Mutational analysis of a minibinder against a BYS1 domain protein

The target is a BYS1 domain protein from the fungus Ophiocordyceps australis.

Target sequence: MVLFSLGLVVTAAAATAAHGTSVDKSNNKGFGYAQVVNECDFQLTVYSVGQFQRGPFYVETGSTWAEQMWRDPVAGGIAIKVLPKNNESDALGGAHTVFAYNANQPEGNLNYDLTNVFKPDVFAGHAMEMRAGPGCPVVYWPEGHATQSAGRACQGGVTSNLTLTICKDFD

Its site consists of strands bordered by loops. The strands present small nonpolar residues (V49, A79, V98, A100, V117) alongside polar ones (K81, H96, N102, N104, N111), and the loops contribute G50 to Q53, P73 to G77, E107 and F118. The binder is a minibinder of 68 residues.

Starting sequence: MSKIEIIVKDGIMHVKTDDESEEYNVEDLSNEEIIKLAKALAKKYLKSKFNLFVDQLEGGMEIHIHKV

Modelled complex:
């Protein structure tokens, strides 16, 4: 049986929009940080996306962008968009990497994922590593793309940092 | 069924599951209302806890929903 399609007609109720740049400080207590480490020889552009998109944030070579992990009251999870700054004009419709997390409460479990959106893969040829707290599964992309699903979970992971490193050299 | 992919573009929500695809007109909905609709669909299809995140695109969004 196929699902019946609903012609959805939704009467929009007026709602007070949350401020797009505002962060509720009480929502972040005790959580670790989501971090993007730029080991590339080019700048990165970063956005942090829940119900609203925050950014752009620019990350110089050798620098780290961070936000304390949080839960969006509407979306739940946060998608961090990452791309080379030189590709910035295509950020909303062009190729980028999504580094996503769900910081679950009250159990403190962390779900995280890494995926490329649109082709060509935006960091093709550059190693990438997504690493959570001690004992959590690590995702390593030596060529900047997945060979298998990158979604991971870590019990208790919300109190440790979650780090994506772009252009991770191993010398 | 372990995940649902939702693409919203040009006022149309495209919902892709393992077996089916559906479309909904969301032209008059806010982003909050669209995300709430996606959560309702996820609850209906997955019947379990799920994780959701949103990737904002020019003229639309992608909503990713994964069974916990």
């Amino acid at each position: 049986m196929v699902l019946f399609s609903l012609g959805l007609v939704v009467t929009a109720a007026a709602a007070t929009a949350a401020h797009g740049t505002s962060v509720d400080k009480s929502n972040n207590k005790g959580f670790g940080y989501a971090q993007v480490v730029n080991e590339c020889d080019f700048q990165l552009t970063v956005y942090s996306v829940g119900q609203f998109q925050r950014g752009p944030f620019y990350v110089e070579t050798g620098s780290t962008w961070a936000e304390q992990m949080w839960r969006d009251p509407v979306a739940g999870g946060i998608a961090i968009k990452v791309l080379p700054k030189n590709n910035e004009s295509d950020a909303l419709g062009g190729a980028h990497t999504v580094f996503a997390y769900n910081a679950n409460q009250p159990e403190g479990n962390l779900n995280y994922d890494l995926t490329n959106v649109f082709k060509p893969d935006v960091f093709a040829g550059h190693a990438m590593e997504m690493r959570a707290g001690p004992g959590c599964p690590v995702v390593y992309w030596p060529e900047g793309h997945a060979t298998q699903s990158a979604g991971r979970a870590c019990q208790g992971g919300v109190t440790s940092n979650l780090t994506l490193t772009i252009c991770k050299d191993f010398d | 069924m372990s995940k649902i992919e939702i693409i919203v573009k040009d006022g149309i929500m495209h919902v892709k599951t393992d077996d089916e695809s559906e479309e909904y007109n969301v032209e008059d909905l806010s982003n909050e209302e669209i995300i709430k609709l996606a959560k309702a669909l996820a609850k209906k299809y997955l019947k379990s806890k799920f994780n959701l995140f949103v990737d904002q695109l020019e003229g639309g969004m992608e909503i990713h929903i994964h069974k916990v």

Every structure and binding outcome described here is a computational prediction, and none has been measured.

The starting binder meets the target mainly through its fourth strand, where N51, L52, F53, D55, Q56 and L57 make contact, while E32, I35 and K39 of its first helix lie against target V74. Each step mutates the running best, initially this starting design, and is judged against it. Mutations always refer to the binder.

With E32K, the first step, the predicted hold of the binder on the target loosens sharply. Binder E32 rests against target V74, whereas the lysine variant has no reliable bound position. The mutation reverses a charge, but the glutamate has no salt bridge to lose, so the contacts leave the size of the effect unexplained.

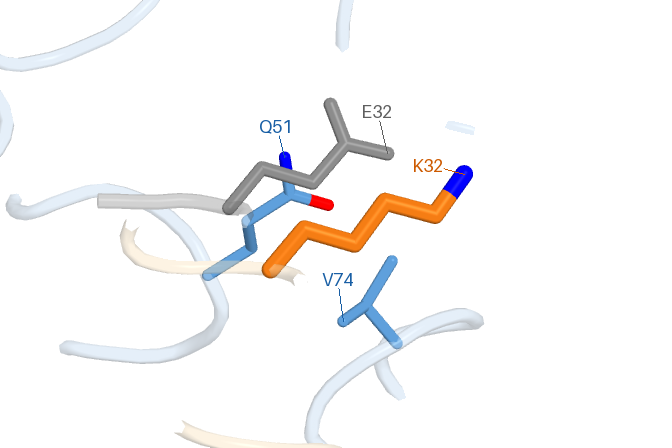
E32K near target Q51 and V74, with the old side chain in gray, the new one in orange and target residues in blue. Dashes in these pictures mark polar contacts in a single prediction; the discussion ignores those that don't recur across predictions.

The I35W variant, set against the running best, is predicted to be a much weaker binder. Binder I35 reaches from the first helix to target Q51 and V74, and with tryptophan the complex cannot be placed with confidence. The indole ring is plausibly too large for the space between the helix and these loops.

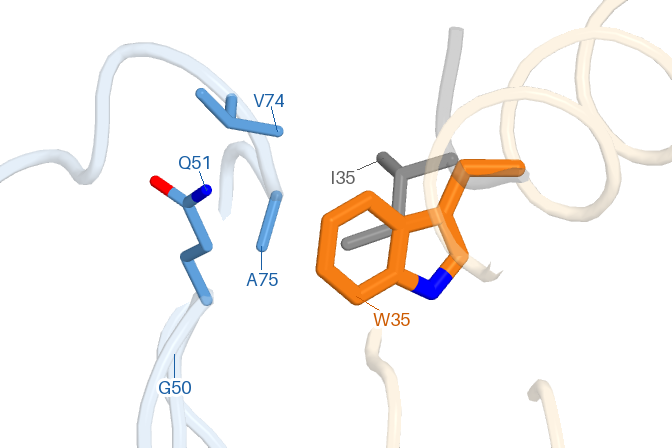
I35W with target G50, Q51, V74 and A75.

What happens to computed binding with L57M is that it goes down steeply. Binder L57, at the end of the fourth strand, lies against target F118, and the variant finds no dependable pose. Methionine is also hydrophobic, which suggests that the branched, less flexible shape of leucine matters here.

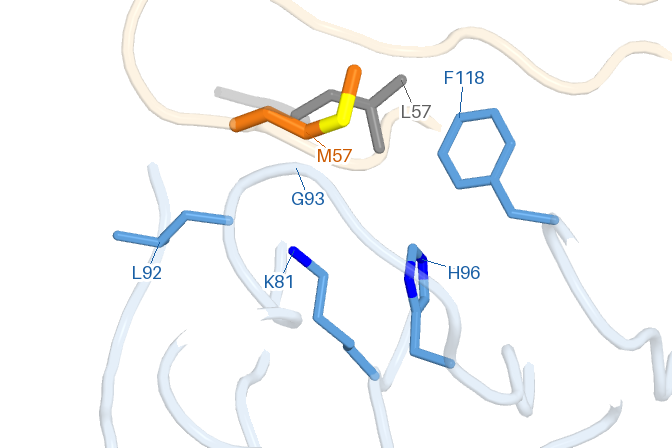
L57M with target K81, L92, G93, H96 and F118.

V54L yields a binder expected to grip the target far less firmly than the running best. In the middle of the fourth strand, binder V54 only grazes target V49, G50, A75 and A79, yet adding one carbon leaves the docking uncertain. Light contact need not mean spare room, and the preference of valine for strand geometry may also count.

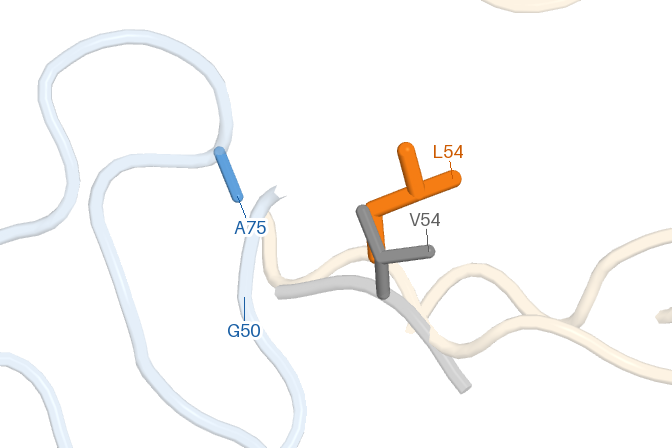
V54L with target G50 and A75.

With L52V, the modelled hold on the target loosens greatly. Binder L52 leans on target A75 and forms a backbone hydrogen bond with target G77, an arrangement no longer resolved in the variant. Valine can make the same backbone bond, so its shorter reach or its branching close to the main chain is the likelier cause.

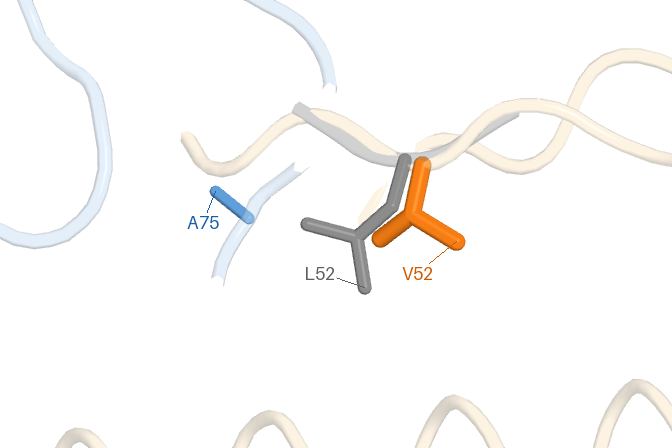
L52V beside target A75.

The D55T variant is a far weaker binder than the running best in the prediction. From the fourth strand, binder D55 sits against target K81 and H96, forming a salt bridge with the first and a hydrogen bond with the second. Threonine can form hydrogen bonds but carries no charge, which may be why no convincing complex emerges.

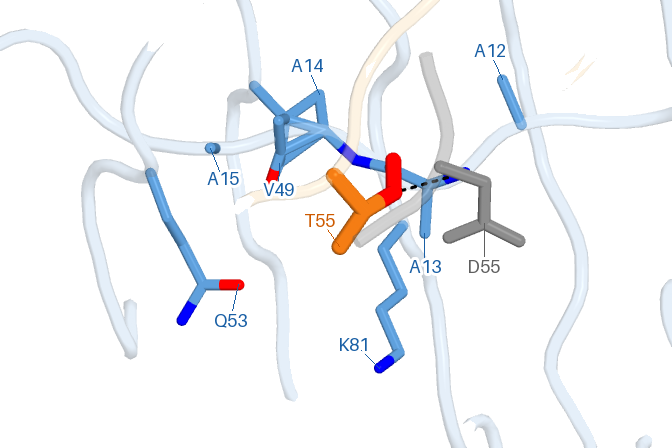
D55T with target residues including V49, Q53 and K81.

When F53H and E62V are made together, predicted binding falls steeply. Binder F53 covers target G77, A79, V98 and A100, while binder E62, on the fifth strand, just brushes target V117 and F118. The double variant has no well-defined pose. A polar histidine on that nonpolar patch is a reasonable suspect, but the two effects cannot be separated.

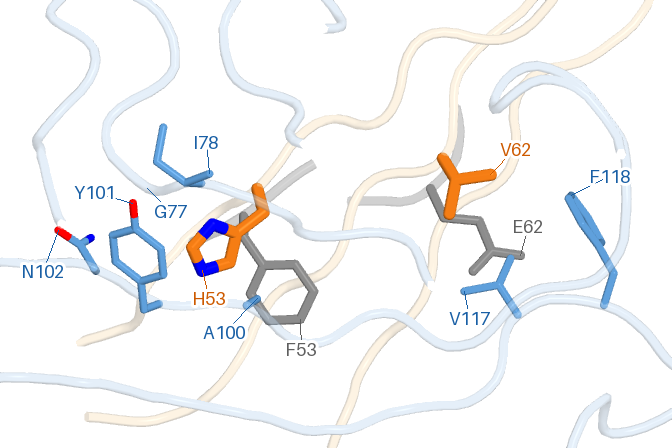
F53H and E62V with target residues including G77, A100, V117 and F118.

I35M yields a binder modelled to grip much less firmly than the running best. The contacts of binder I35 with target Q51 and V74 give way to an uncertain placement. Since both flexible methionine and bulky tryptophan fare badly, this helix position appears to need the compact shape of isoleucine as well as its hydrophobicity.

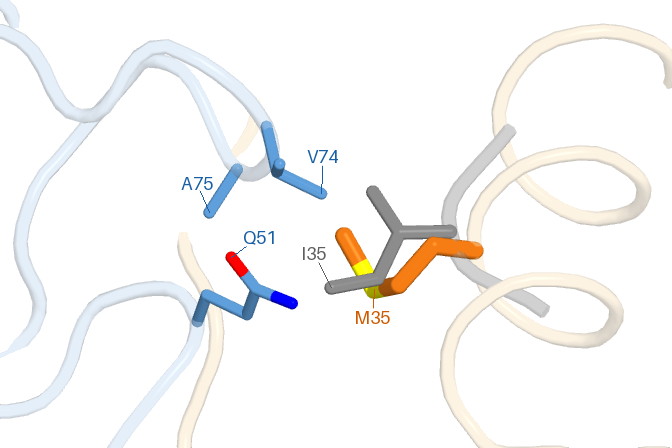
I35M with target Q51, V74 and A75.

With D55K, the computed hold loosens drastically. The mutation puts a positive charge where binder D55 pairs with target K81, and no trustworthy pose remains. Repulsion between the lysines may contribute, although the neutral threonine shows that a large loss can occur without it.

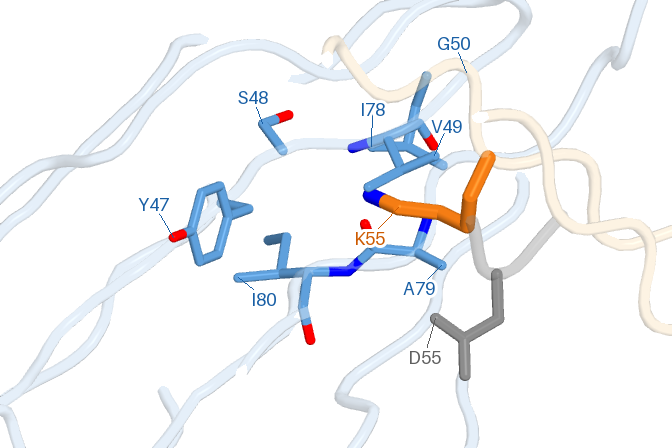
D55K, with the variant laid onto the earlier design's pose, near target residues including V49, G50, I78 and A79.

Set against the running best, the D55L variant is expected to be a much weaker binder. Leucine can offer neither the salt bridge to target K81 nor the hydrogen bond to target H96, and the variant does not settle on the site. Nonpolar bulk seems to be no substitute for these polar partnerships.

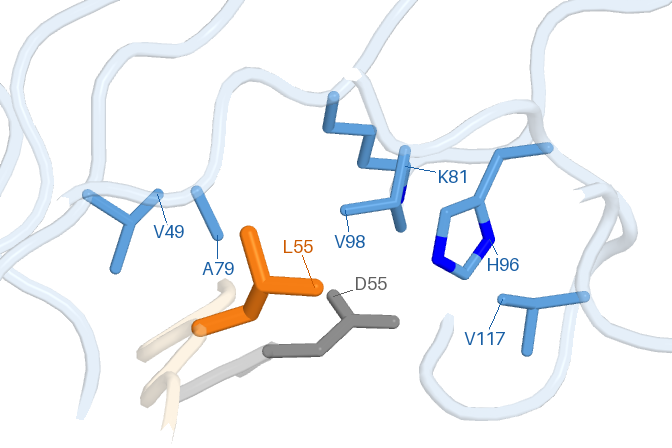
D55L with target V49, A79, K81, H96, V98 and V117.

Modelled binding goes far down with L57A. Alanine removes most of the side chain that meets target F118, and the position of the binder becomes doubtful. Taken with L57M, this suggests that the contact depends on both size and shape.

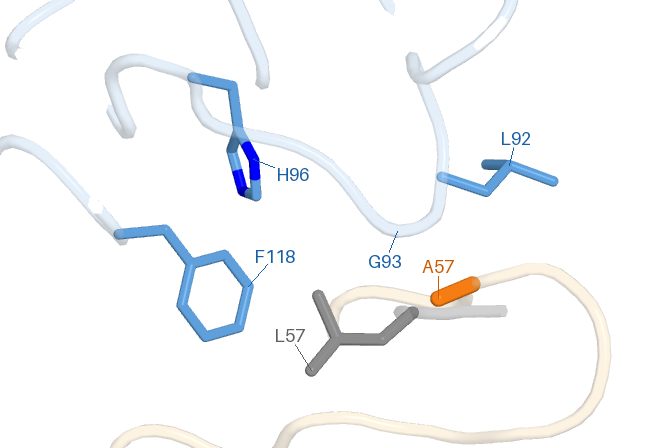
L57A with target L92, G93, H96 and F118.

K49D yields a binder predicted to grip about as firmly as the running best. Neither residue at this loop position makes a lasting contact with the target, which probably explains the tolerance. Elsewhere, binder E58 comes close to the like-charged target D90, and binder F53 loses touch with target V98, at no evident net cost. The starting design remains the running best.

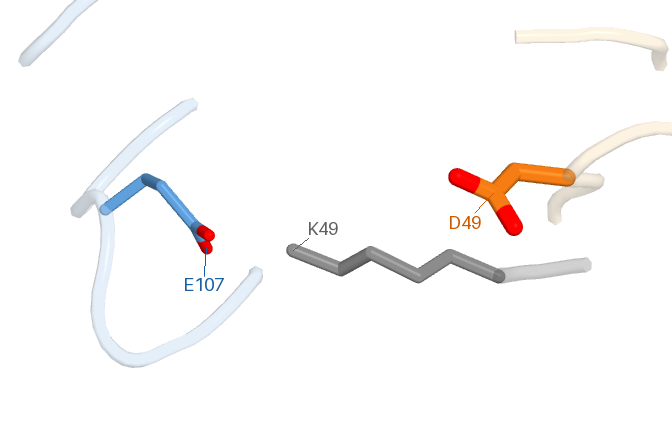
K49D with target E107.

With N51T, the expected hold on the target loosens severely. Binder N51, on the fourth strand, lies against target N102 and N111 and hydrogen bonds to the latter, whereas the variant cannot be docked reliably. An amide can both donate and accept hydrogen bonds among these asparagines, and the shorter threonine may be unable to reach them.

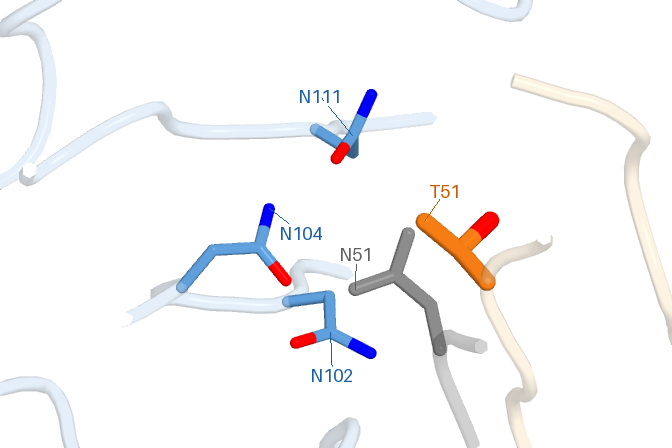
N51T with target N102, N104 and N111.

The Q56L variant, set against the running best, is predicted to be a much stronger binder. Binder Q56, on the fourth strand, touches target V49 and Q53 and hydrogen bonds to the backbone of target Q51. Leucine gives up that bond, keeps both packing contacts and adds one with target F52, while its backbone still bonds to target K81. The pose shifts, and binder K49 gains a salt bridge with target E107. A nonpolar side chain between a valine and a phenylalanine is apparently worth more than the lost bond, though the shift may share the credit. Q56L is carried forward.

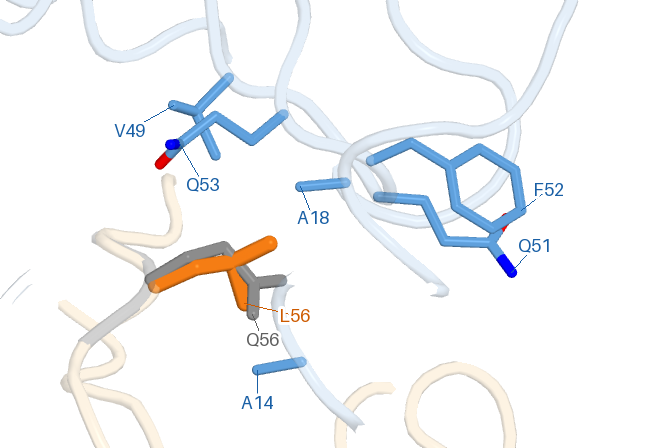
Q56L, with the earlier binder laid onto the variant's pose, near target residues including V49, Q51, F52 and Q53.

What happens to computed binding with L52M is that it goes up. Methionine retains the contact with target A75 and the backbone pairing with target G77, and its backbone gains a hydrogen bond to target N102. The pose shifts again, with binder N51 now bonding to target N104 and binder V54 settling against target A75. In contrast to valine, tried before Q56L, a long and pliable side chain may let the whole strand seat more closely. L52M joins Q56L in the running best.

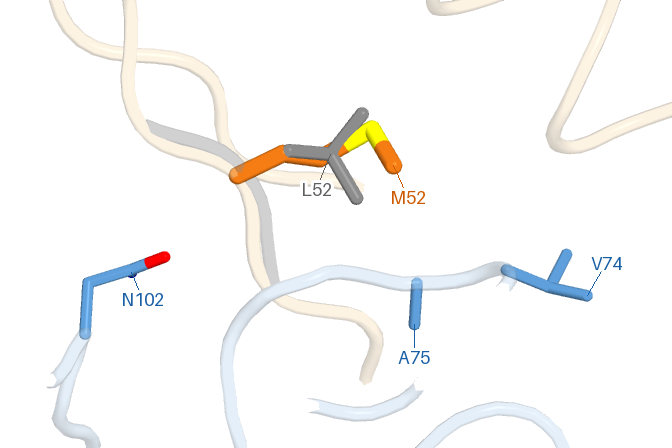
L52M with target V74, A75 and N102.

N51Y and L56Y together yield a binder expected to grip far less firmly than the running best. Binder Y51 still touches target N102 and N111 but lacks the hydrogen bonds to target N104 and N111. Binder Y56 keeps target V49 and the backbone bond to target K81 but loses target F52 and Q53. Binder I35, V54 and D55 also lose their packing against target Q51, A75 and K81, respectively. New contacts of binder I35 with target A75 and binder H66 with target D113 do not compensate. The rings may be too bulky for close seating, but neither can be blamed alone, and both are discarded.

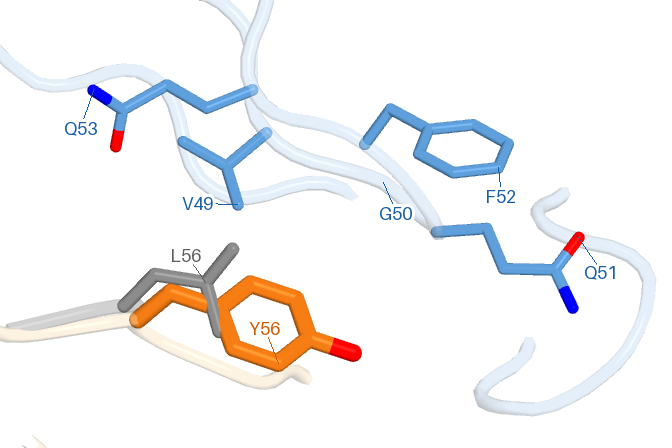
L56Y with target V49, G50, Q51, F52 and Q53.

With E62L and V68Q, the predicted hold on the target tightens. Binder E62 only skims target V117, whereas leucine packs against it. At the end of the binder chain, V68 has no persistent contact, and glutamine lightly touches target N104. The added nonpolar contact is a plausible source of the gain, but neither mutation is tested alone, and the earlier E62V, confounded by F53H, cannot settle the matter. Both are carried forward.

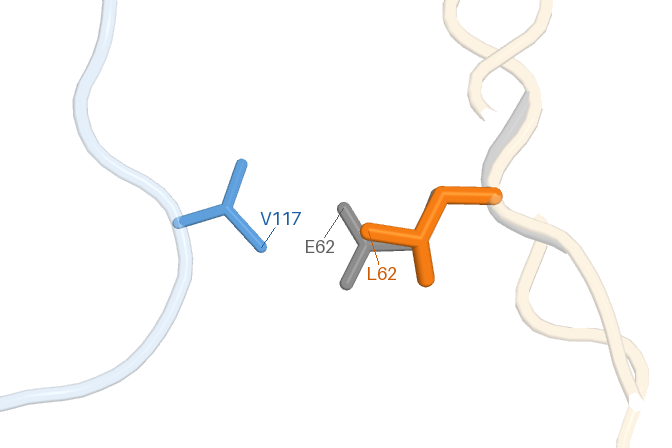
E62L beside target V117.

The L57I variant is modelled as roughly equivalent in binding to the running best. Isoleucine preserves the contact with target F118, although a hydrogen bond that the running best makes between binder E32 and target Q51 disappears. A branched side chain of the same size seems sufficient, with the caveat that methionine and alanine were tried in the starting design. Leucine is retained.

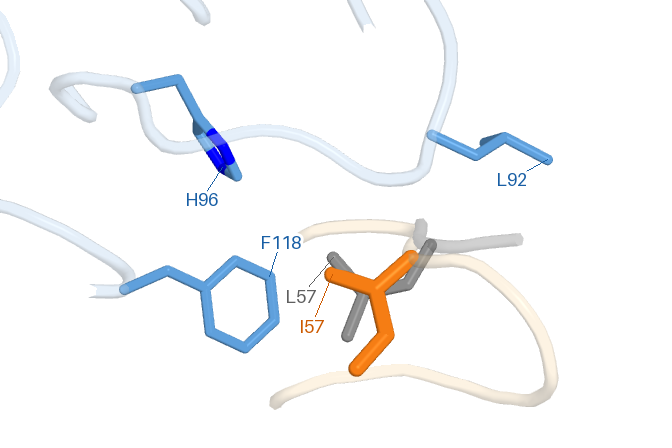
L57I with target L92, H96 and F118.

Predicted binding goes down sharply with D55H. The links from binder D55 to target K81 and H96 give way to a complex with no secure arrangement. Histidine is polar, but like threonine, lysine and leucine it lacks a negative charge, which points to the carboxylate as the important feature.

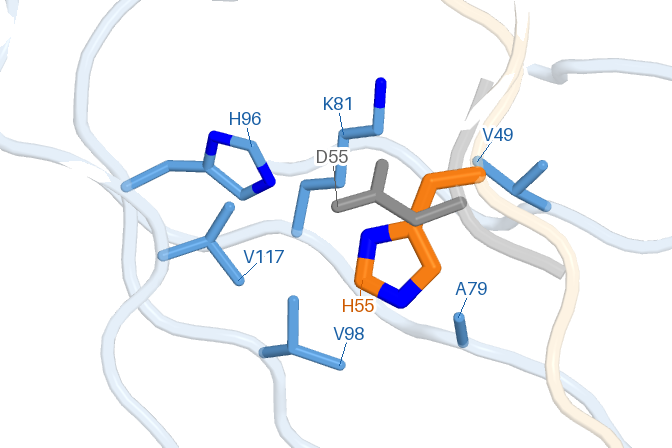
D55H with target V49, A79, K81, H96, V98 and V117.

The best design overall carries L52M, Q56L, E62L and V68Q. Its interface is modelled with confidence, and it is predicted to bind far better than the starting design.

Final sequence: MSKIEIIVKDGIMHVKTDDESEEYNVEDLSNEEIIKLAKALAKKYLKSKFNMFVDLLEGGMLIHIHKQ

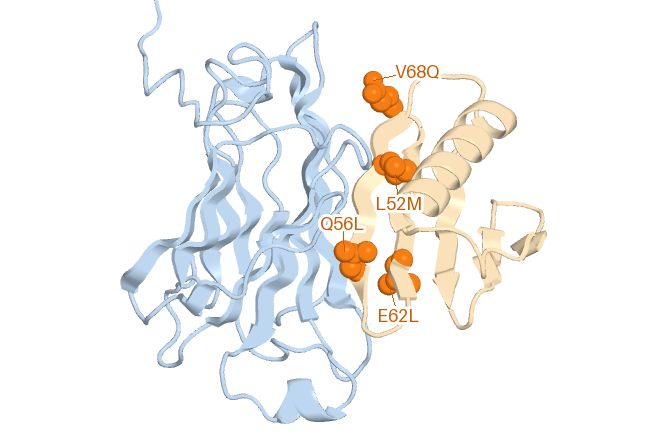
The whole final complex, with the target in pale blue, the binder in pale orange and the side chains that differ from the start as orange spheres.

The predictions favor a binder whose fourth strand lies along the site, held by backbone hydrogen bonds to target G77, K81 and N102. Two polar binder residues appear to anchor it: aspartate at 55, facing target K81 and H96, and asparagine at 51, among target N102, N104 and N111. The other positions along this stretch favor nonpolar side chains of particular shapes. These are methionine at 52 and valine at 54 against target A75, phenylalanine at 53 over the patch around target A79 and A100, and leucine or isoleucine at 57 against target F118. Leucine at 56, beside target V49 and F52, gives the largest predicted gain.

Around that strand, the favored binder keeps E32, I35 and K39 against target V74 and places leucine at 62 against target V117, a benefit seen only together with glutamine at 68. Binder K49 pairs with target E107 in the final pose, although the value of that bridge is untested. The predictions argue against replacing the aspartate at 55, reversing the charge at 32, lengthening the side chains at 35 or 54, shortening those at 51, 52 or 57, and using methionine at 57. They also disfavor tyrosines at both 51 and 56, and histidine at 53 combined with valine at 62.